A phenylalanine at the end of a helix sits in the middle of this binding site, with acidic side chains and small alanines on the helices beside it and glycine-containing loops close by. The target is a nucleotidyltransferase family protein from Planctomycetota, possibly just one domain of it, and the binder is a nanobody. Every structure and outcome here is computed, and nothing has been measured.

Target sequence: MELSQDFREWLACLNATKTDYVVVGGHALAHHGCPRFTGDIDVLVKPSAENAARVLEALRAFGFGSLDITIHDLDRVGRVIQLGFPPQRIDILTSIDGLTWDEASADPSMATMTDVTVPFISRAALIANKRATGRLKDLADVEALEGRSGRPS

Starting nanobody: QVQLQESGGGLVQAGGSLRLSCTASGRTDDIVIMGWFRQAPGKEREFVATVWVYVDLPDYADSVKGRFTISRDNAKNTVYLQMNSLKPEDTAVYYCAAREFSGFSRRRSFSYWGQGTQVTVSS

Structure prediction before any mutation:
Amino acid sequence: MELSQDFREWLACLNATKTDYVVVGGHALAHHGCPRFTGDIDVLVKPSAENAARVLEALRAFGFGSLDITIHDLDRVGRVIQLGFPPQRIDILTSIDGLTWDEASADPSMATMTDVTVPFISRAALIANKRATGRLKDLADVEALEGRSGRPS
Amino acid sequence: QVQLQESGGGLVQAGGSLRLSCTASGRTDDIVIMGWFRQAPGKEREFVATVWVYVDLPDYADSVKGRFTISRDNAKNTVYLQMNSLKPEDTAVYYCAAREFSGFSRRRSFSYWGQGTQVTVSS
């Protein structure tokens, strides 16, 4: 499943500002062979003041520079920022269930989509995240991911 | 409204150089990309180069890579096109263009255009 041009431009802005992030959620599921239609791009960002400043620079570059978003909105775990209008949104997360930033960002699955390099959360980290969240749909995603991880060939 | 004003066109011999400038004025807050297109007589307008206003992400047509450089001066709301090693086939009217951010609407076309500046490369 390919990323839309809007989402590729967003990720290019994050790359250009050298933001520490990984793609999670529905696009990460699709990357690991479990495609879902999703209108959102979900990025997990490192929760530090330095990285928050880089996220703000990327937001300004992409066109969200007039919003009242500060470093303190992004410099600690437990924050969620949602931008855009249905059917497409950017979700910026400073934490996900079951993993620290270091665990979620370890050994990212790198992909190049057109001219943008994208760090996806690893399959193992995505499974751990979905198990910790534990909703019925998340456990269904775990089953799909584990079936594909048992069949690498 | 956004107004774009080009300058720097003219007549130059093959192998020469020119620098085009484009200054944006008016309501520029939502402009995220600026760039250059060109149109030779009897041909369609074609992409030359773009750059994002706030991050260094230039893009070039294959026909100009290595010869043209786009740059920006955000304090002046100005983009530049440095054109080196000019060839007769670079002869065209060069148009400055700007694309504004419109959220996730599907409008990706350039909304603002300058009036154009003539570049003529003689052999």
């Amino acid at each position: 499943m390919e990323l839309s041009q809007d989402f590729r431009e967003w990720l290019a802005c994050l790359n250009a500002t050298k933001t520490d992030y990984v793609v999670v959620g529905g696009h990460a599921l699709a990357h690991h062979g479990c495609p879902r239609f999703t209108g959102d791009i979900d990025v997990l960002v490192k929760p530090s003041a330095e990285n928050a400043a880089r996220v703000l620079e990327a937001l300004r570059a992409f066109g969200f520079g007039s919003l009242d978003i500060t470093i303190h909105d992004l410099d600690r775990v437990g924050r969620v920022i949602q931008l855009g209008f249905p059917p497409q949104r950017i979700d910026i997360l400073t934490s996900i269930d079951g993993l620290t930033w270091d665990e979620a960002s370890a050994d990212p699955s790198m992909a190049t989509m057109t001219d943008v390099t994208v760090p996806f959360i690893s399959r193992a980290a995505l499974i751990a995240n979905k198990r910790a969240t534990g909703r019925l749909k998340d456990l269904a995603d775990v089953e799909a991911l584990e079936g594909r991880s048992g069949r690498p060939s | 409204q956004v107004q774009l004003q080009e300058s720097g066109g003219g007549l130059v011999q093959a192998g020469g150089s020119l620098r085009l400038s484009c200054t944006a004025s008016g309501r520029t807050d939502d402009i995220v990309i600026m760039g250059w297109f060109r149109q030779a007589p009897g041909k369609e307008r074609e992409f030359v180069a773009t750059v994002w206003v706030y991050v260094d992400l230039p893009d070039y047509a294959d026909s100009v890579k290595g010869r043209f450089t786009i740059s920006r001066d955000n304090a002046k709301n100005t983009v530049y096109l440095q054109m080196n090693s000019l060839k007769p086939e670079d002869t065209a009217v060069y148009y400055c263009a700007a694309r504004e951010f419109s959220g996730f609407s599907r409008r990706r076309s350039f909304s603002y255009w300058g009036q154009g500046t003539q570049v003529t490369v003689s052999s």

Numbering runs sequentially along each chain, with no antibody scheme. The central phenylalanine is the target's Phe62. The nanobody's CDR2 loop lies against the helices, while CDR3 reaches the acidic residues and the loops. Each design modifies the current lead, the best sequence so far, and all substitutions are in the nanobody.

## Design 1: Glycine in CDR2

The substitution p.Leu57Gly removes a side chain that rests on the target's Ala12 and Ala16. It is expected to hurt badly, and the nanobody can no longer be placed with confidence. Leucine probably covers this small nonpolar patch, whereas glycine leaves it bare and loosens the loop.

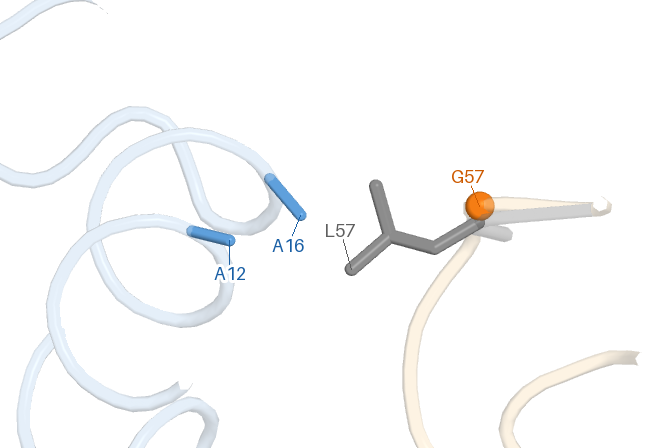
The substitution p.Leu57Gly overlaid on the earlier pose, with the old side chain in gray, the new residue in orange and the target's Ala12 and Ala16 in blue. Throughout, dashed lines are the polar contacts of just the one model drawn; only those that persist from model to model count as bonds in the text.

## Design 2: Both loops

This design combines p.Leu57Val, p.Arg99Gln, p.Phe101Gln and p.Phe104Tyr. Besides Leu57's alanine contacts, that involves Arg99's salt bridge to the target's Glu9, Phe101's contact with target residues Phe62 to Phe64, and Phe104's seat among Asp6, Phe7, Phe62, Gly84, Gln88 and Ile90.

The set is expected to hurt greatly, and no reliable pose emerges. Lost charge and weaker nonpolar contact could both contribute.

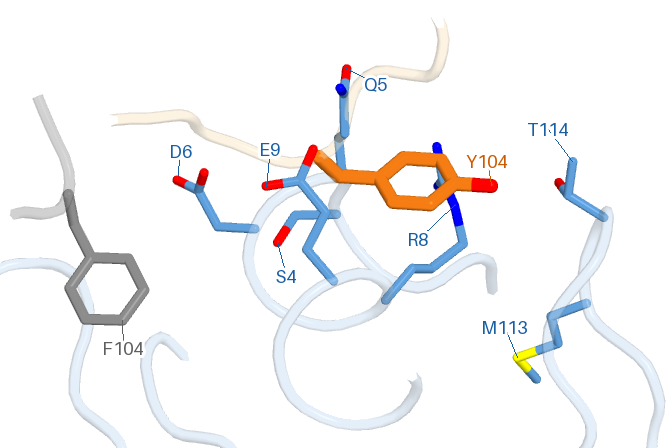
The substitution p.Phe104Tyr overlaid on the earlier pose, with target residues including Gln5, Asp6 and Glu9.

## Design 3: The middle of CDR3

Here p.Ser102Asn replaces a serine with no steady target contact, and p.Phe104Leu replaces the ring seated between the target's Phe62 and Ile90. The pair is expected to help and becomes the current lead.

Leu104 touches the target's Asp6, Phe62, Gln88, Arg89 and Ile90, while Asn102 finds no steady partner. A smaller hydrophobic side chain may fit this recess more comfortably, though the two effects cannot be separated.

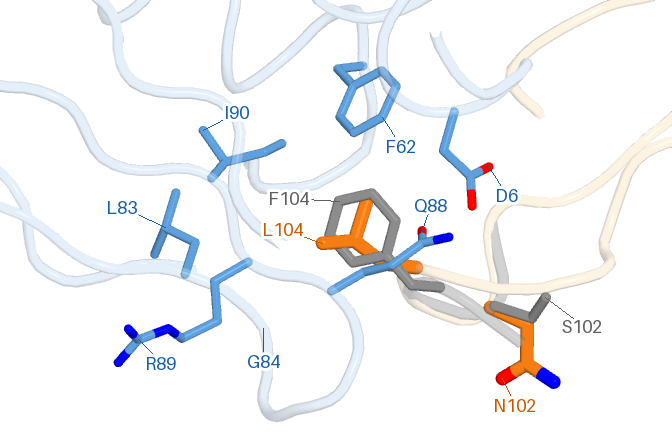
The substitutions p.Phe104Leu and p.Ser102Asn, with target residues including Asp6, Phe62, Gln88 and Ile90.

## Design 4: The CDR2 aromatics

Trp52 lies against the target's Glu9, Cys13, Ala61 and Phe62, and Tyr54 against Arg60 and Ala61. Introducing p.Trp52Phe and p.Tyr54Arg together is expected to hurt.

Arg54 keeps the tyrosine's partners, but Phe52 reaches only Glu9 and Cys13. Elsewhere in the nanobody, Leu57 and Ser105 gain contacts and Arg108 loses a hydrogen bond. Reduced coverage of Phe62 is one plausible cost.

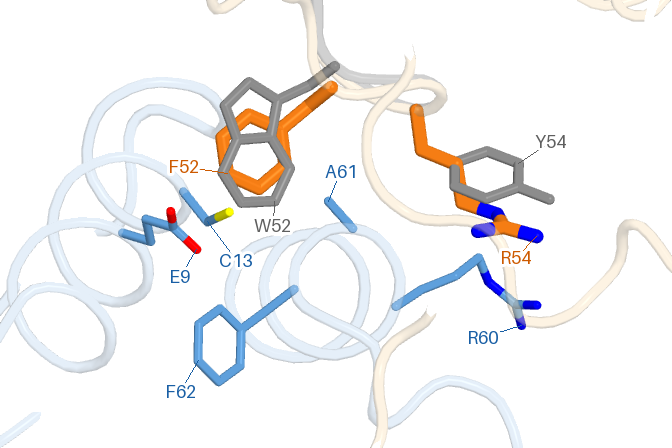
The substitutions p.Trp52Phe and p.Tyr54Arg beside the target's Glu9, Cys13, Arg60, Ala61 and Phe62.

## Design 5: Charges in CDR3

The substitutions are p.Tyr54Met, p.Arg99Lys, p.Ser105Thr and p.Arg108Asp. Tyr54 touches the target's Arg60 and Ala61, Arg99 pairs with Glu9, and Ser105's backbone bonds to Asp6. Arg108 hydrogen-bonds to Gln5 and forms a salt bridge with Asp6.

This combination is expected to hurt severely, leaving the pose uncertain. Turning Arg108's attraction to Asp6 into repulsion is a natural suspect, but it is not tested alone.

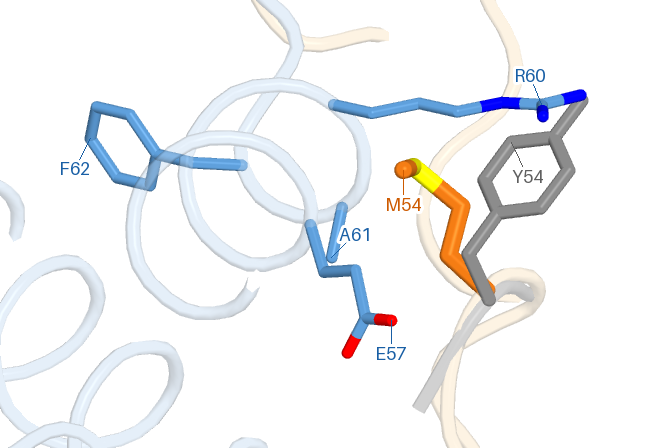
The substitution p.Tyr54Met overlaid on the earlier pose, near the target's Glu57, Arg60, Ala61 and Phe62.

## Design 6: Either side of Phe62

Both Trp52 and Phe101 touch the target's Phe62, and this design applies p.Trp52Arg and p.Phe101Gly. The pair is expected to hurt a great deal, with no dependable placement of the nanobody. Removing both rings probably leaves too little nonpolar cover, and arginine may sit poorly near Cys13.

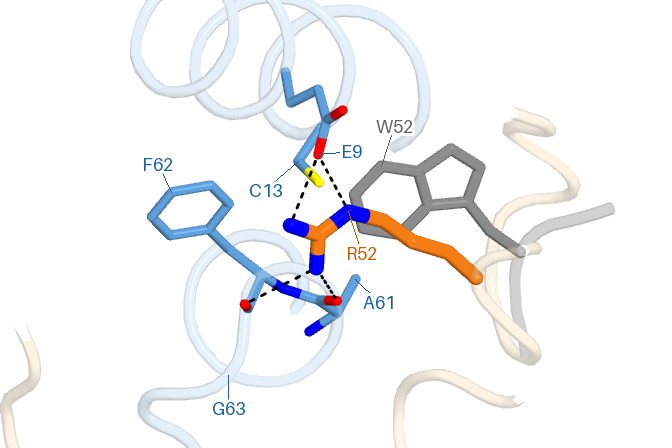
The substitution p.Trp52Arg with the target's Glu9, Cys13, Ala61, Phe62 and Gly63.

## Design 7: Larger hydrophobic residues

With p.Val55Ile, a residue touching the target's Ala16 and Ala61 grows by one carbon, while p.Leu104Trp enlarges the one beside Phe62 and Ile90. Together they are expected to hurt sharply, and the binding mode becomes unclear. Tryptophan may overfill the recess, although isoleucine could share the blame.

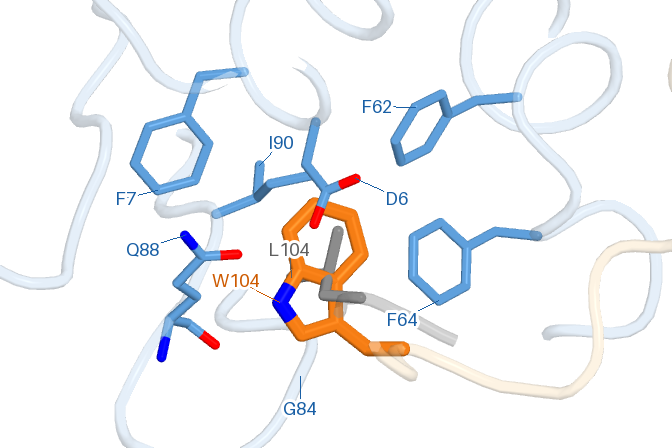
The substitution p.Leu104Trp among target residues including Phe7, Phe62, Phe64 and Ile90.

## Design 8: Tyrosine at 104

On its own, p.Leu104Tyr replaces the leucine nestled against the target's Phe62, Gln88 and Ile90. It is expected to hurt badly, and no trustworthy pose remains. Since the starting phenylalanine is accommodated here, tyrosine's hydroxyl may add too much length or polarity.

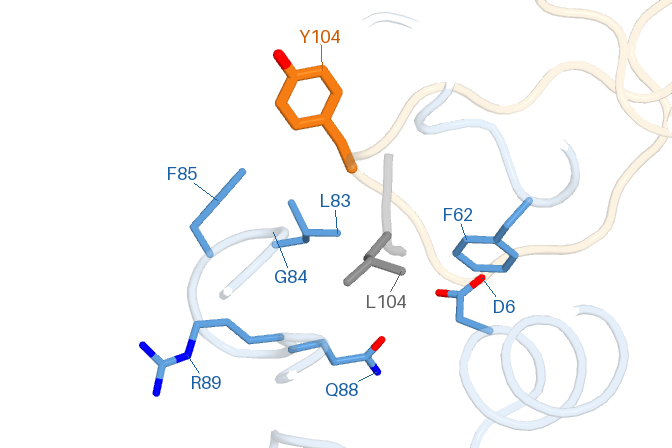
The substitution p.Leu104Tyr overlaid on the earlier pose, with target residues including Asp6, Phe62 and Gln88.

## Design 9: Polar residues in CDR3

Next come p.Phe101Ser, at the ring covering the target's Phe62 to Phe64, and p.Ser105Asn, where the backbone bonds to Asp6. The two are expected to hurt.

Ser101 only grazes Gly63, and Asn105 only brushes Asp6. New contacts from the nanobody's Leu104 to Gly84 and Arg108 to Asp6 apparently do not compensate.

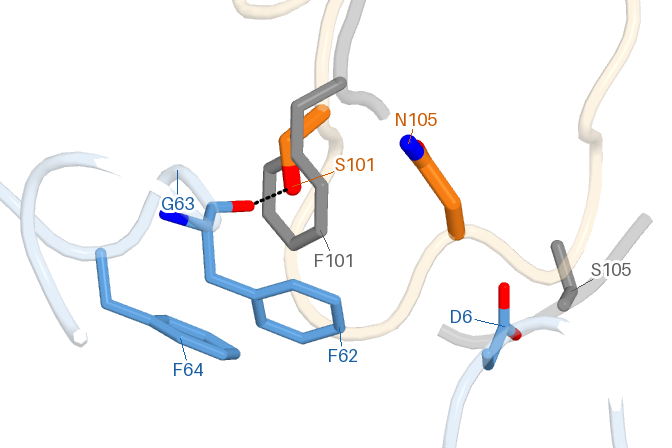
The substitutions p.Phe101Ser and p.Ser105Asn near the target's Asp6, Phe62, Gly63 and Phe64.

## Design 10: Across the interface

This design carries p.Tyr54Trp, p.Leu57Val, p.Phe101Gln and p.Leu104Glu. The first two old residues cover the target's helical alanines, and the other two flank Phe62.

The changes are expected to hurt heavily, and the model cannot settle on a pose. Among several possible causes, Glu104 would put a negative charge in a largely nonpolar recess next to the target's Asp6.

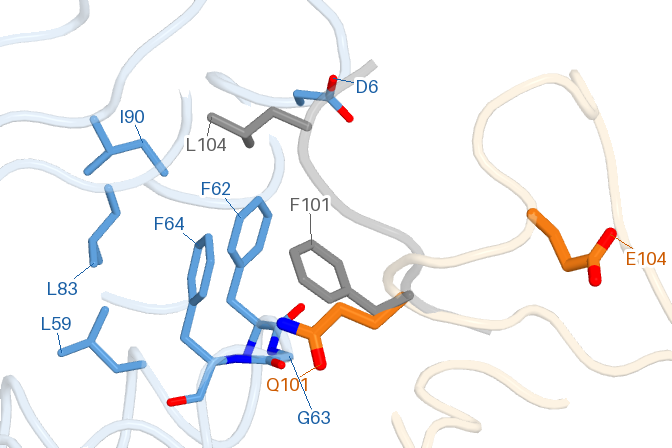
The substitutions p.Leu104Glu and p.Phe101Gln overlaid on the earlier pose, with target residues including Asp6, Phe62, Phe64 and Ile90.

## Design 11: Arginine at 54

Now p.Tyr54Arg is made alone, replacing the ring against the target's Arg60 and Ala61. It is expected to help, and joins the current lead.

Arg54 keeps both partners, perhaps through its long aliphatic stem. The contacts do not explain the gain, since a like charge now sits near Arg60 and the nanobody's Arg108 loses its hydrogen bond to Gln5. The result does point to Phe52 as the liability in design 4.

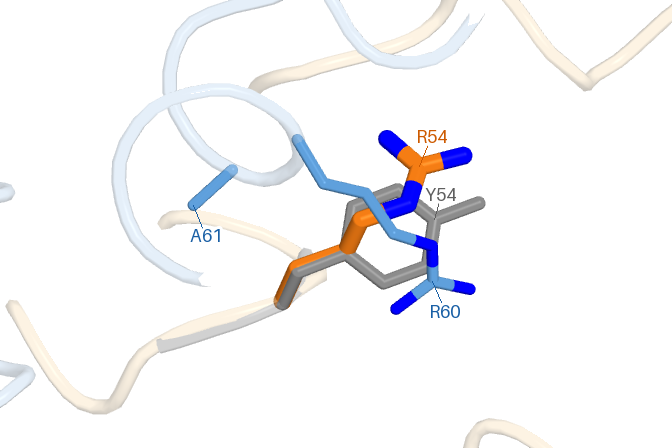
The substitution p.Tyr54Arg beside the target's Arg60 and Ala61.

## Design 12: Tryptophan at 101

The substitution p.Phe101Trp enlarges the ring lying along the target's Phe62, Gly63 and Phe64. It is expected to hurt considerably. Yet Trp101 keeps those partners and adds a hydrogen bond to Gly63's backbone, so the contacts offer no explanation. The extra bulk may strain the loop.

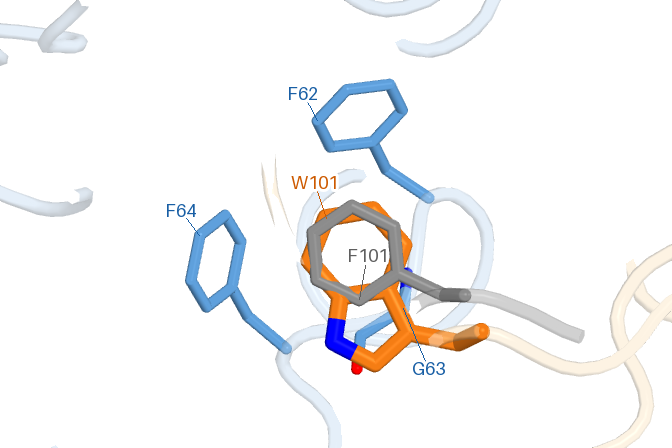
The substitution p.Phe101Trp against the target's Phe62, Gly63 and Phe64.

## Design 13: Conservative swaps

Here p.Val32Ile, p.Val55Ile, p.Arg99Lys and p.Ser105Asn arrive together. Val32 in CDR1 skims the target's Ala61 to Gly63, Val55 touches Ala16 and Ala61, Arg99 pairs with Glu9, and Ser105 bonds to Asp6 and Gln88. The group is expected to hurt substantially.

Ile32 changes little, Ile55 adds Cys13, Lys99 keeps the salt bridge, and Asn105 gains contacts along the target's Phe85 to Gln88 loop. The nanobody's Arg108 slips off Gln5, but that hardly explains so large a drop.

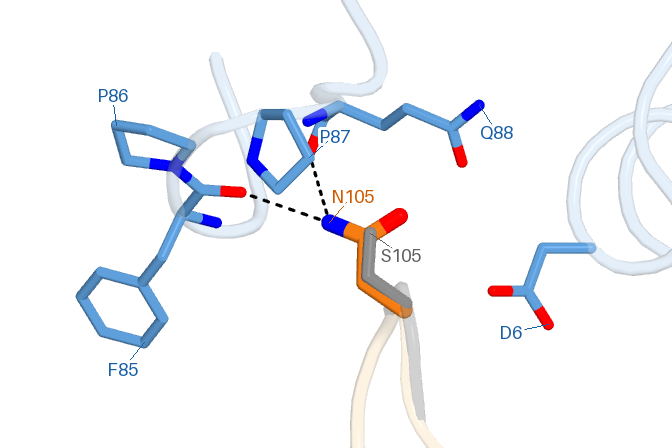
The substitution p.Ser105Asn with the target's Asp6 and the loop from Phe85 to Gln88.

## Design 14: A charge in CDR1

The substitution p.Asp30Asn neutralizes a residue with no steady target contact. It is expected to hurt markedly. Asn30 has no steady partner either, and the only contact lost is between the nanobody's Arg108 and the target's Gln5. An indirect effect on loop shape or overall charge is possible.

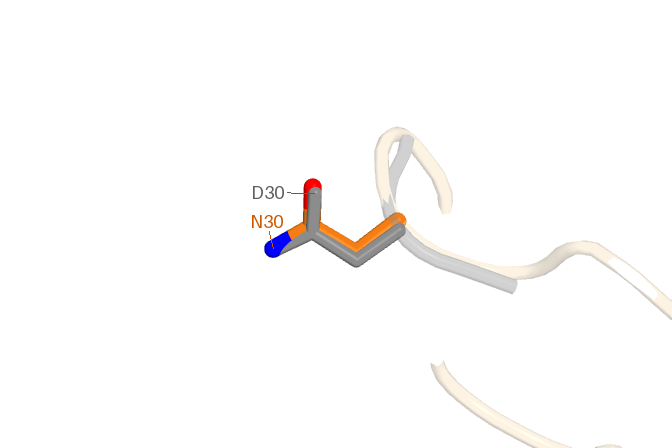
The substitution p.Asp30Asn, with no target residue close enough to draw.

## Design 15: Positions 99 and 101

This design pairs p.Arg99Lys, at the salt bridge to the target's Glu9, with p.Phe101Leu, at the contact with Phe62 to Phe64. Both are modest chemically, yet they are expected to hurt greatly, and the pose becomes unreliable. Arginine's broad, flat charged group may hold Glu9 better than lysine does, though Leu101 could also matter.

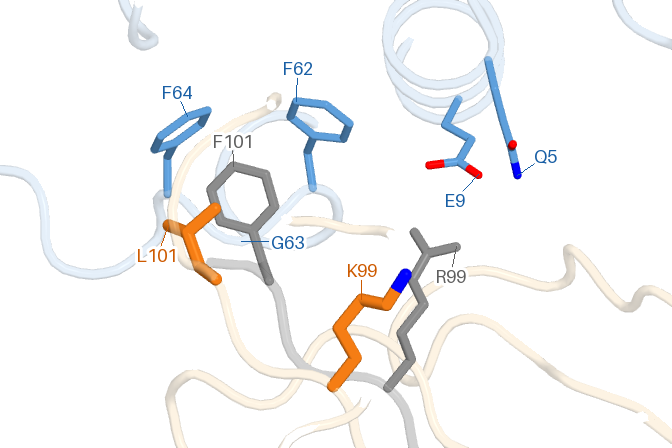
The substitutions p.Phe101Leu and p.Arg99Lys, with target residues including Glu9, Phe62 and Phe64.

## Design 16: All three loops

In CDR1, p.Thr28Ile and p.Ile31Val change residues without steady target contacts. They come with p.Trp52Phe and p.Phe101Gly, which alter the rings flanking the target's Phe62. The combination is expected to help, and all of it enters the current lead.

Ile28 and Val31 still lack steady partners, Phe52 touches Glu9 and Cys13, and Gly101 only grazes Phe62. However, the nanobody's Asn102 now rests on Phe62 and hydrogen-bonds to its backbone, and Leu57 gains Cys13. Leu104 lets go of Arg89, and Ser105 of Asp6.

Glycine may let CDR3 resettle so that Asn102 takes over at Phe62. No single substitution earns the credit, and both Phe52 and Gly101 appear in earlier designs expected to hurt, so context seems to matter.

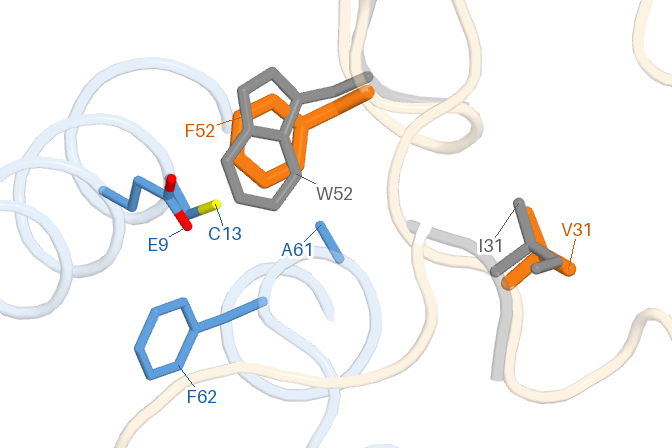
The substitutions p.Trp52Phe and p.Ile31Val, with the target's Glu9, Cys13, Ala61 and Phe62.

## Design 17: Glutamate at 109

The substitution p.Ser109Glu adds a charge at a CDR3 position with no steady target contact. It is expected to make little difference and is not kept. Glu109 also finds no partner, probably because it faces solvent.

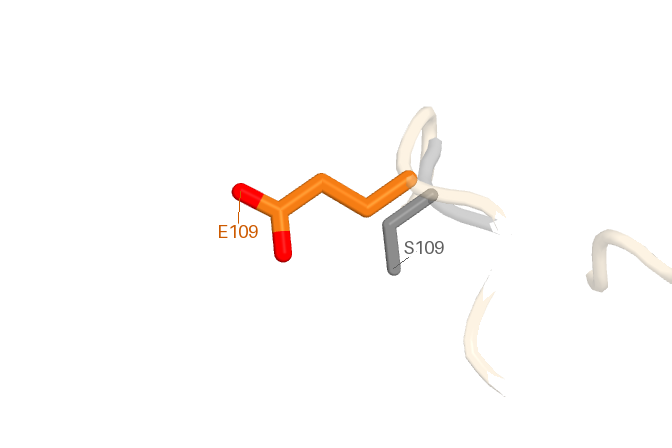
The substitution p.Ser109Glu, with no target residue near enough to show.

## What this target wants

Design 16 is the best overall, with a confidently modelled interface and much better predicted binding than the start. It carries p.Thr28Ile, p.Ile31Val, p.Trp52Phe, p.Tyr54Arg, p.Phe101Gly, p.Ser102Asn and p.Phe104Leu.

Final nanobody: QVQLQESGGGLVQAGGSLRLSCTASGRIDDVVIMGWFRQAPGKEREFVATVFVRVDLPDYADSVKGRFTISRDNAKNTVYLQMNSLKPEDTAVYYCAAREGNGLSRRRSFSYWGQGTQVTVSS

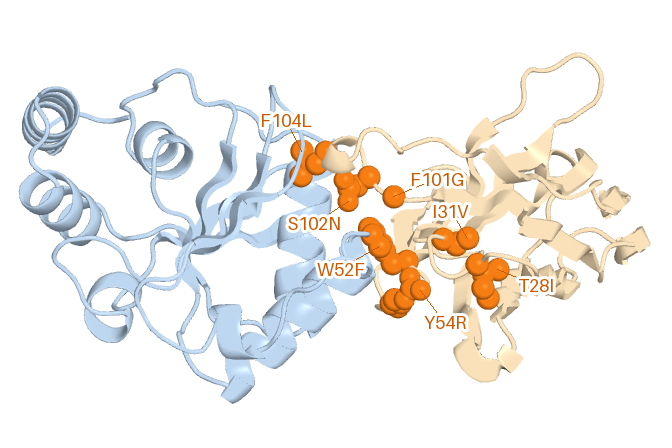
The whole final complex, with the target in pale blue, the nanobody in pale orange and side chains that differ from the start as orange spheres.

The predictions favor nonpolar cover for the target's helices: an aromatic residue at 52 over Cys13, Val55 against Ala16 and Ala61, and Leu57 across Ala12, Cys13 and Ala16. At 54, they prefer arginine to tyrosine, despite the target's nearby Arg60.

In CDR3, they favor keeping Arg99 and Arg108 opposite the target's Glu9 and Asp6, although neither is changed alone. Position 104 suits a medium-sized hydrophobic residue, with leucine touching Phe62, Phe64 and Ile90 and bonding backbone to backbone with Phe85. The central Phe62 stays covered, by Phe101 in earlier leads and by Asn102, next to Gly101, in the final one.

The clearest things to avoid, each predicted to hurt by itself, are glycine at 57, tryptophan at 101, tyrosine at 104 and asparagine in place of Asp30. Acidic residues at 104 or 108, near the target's Asp6, also look unfavorable, though that evidence comes only from combined substitutions.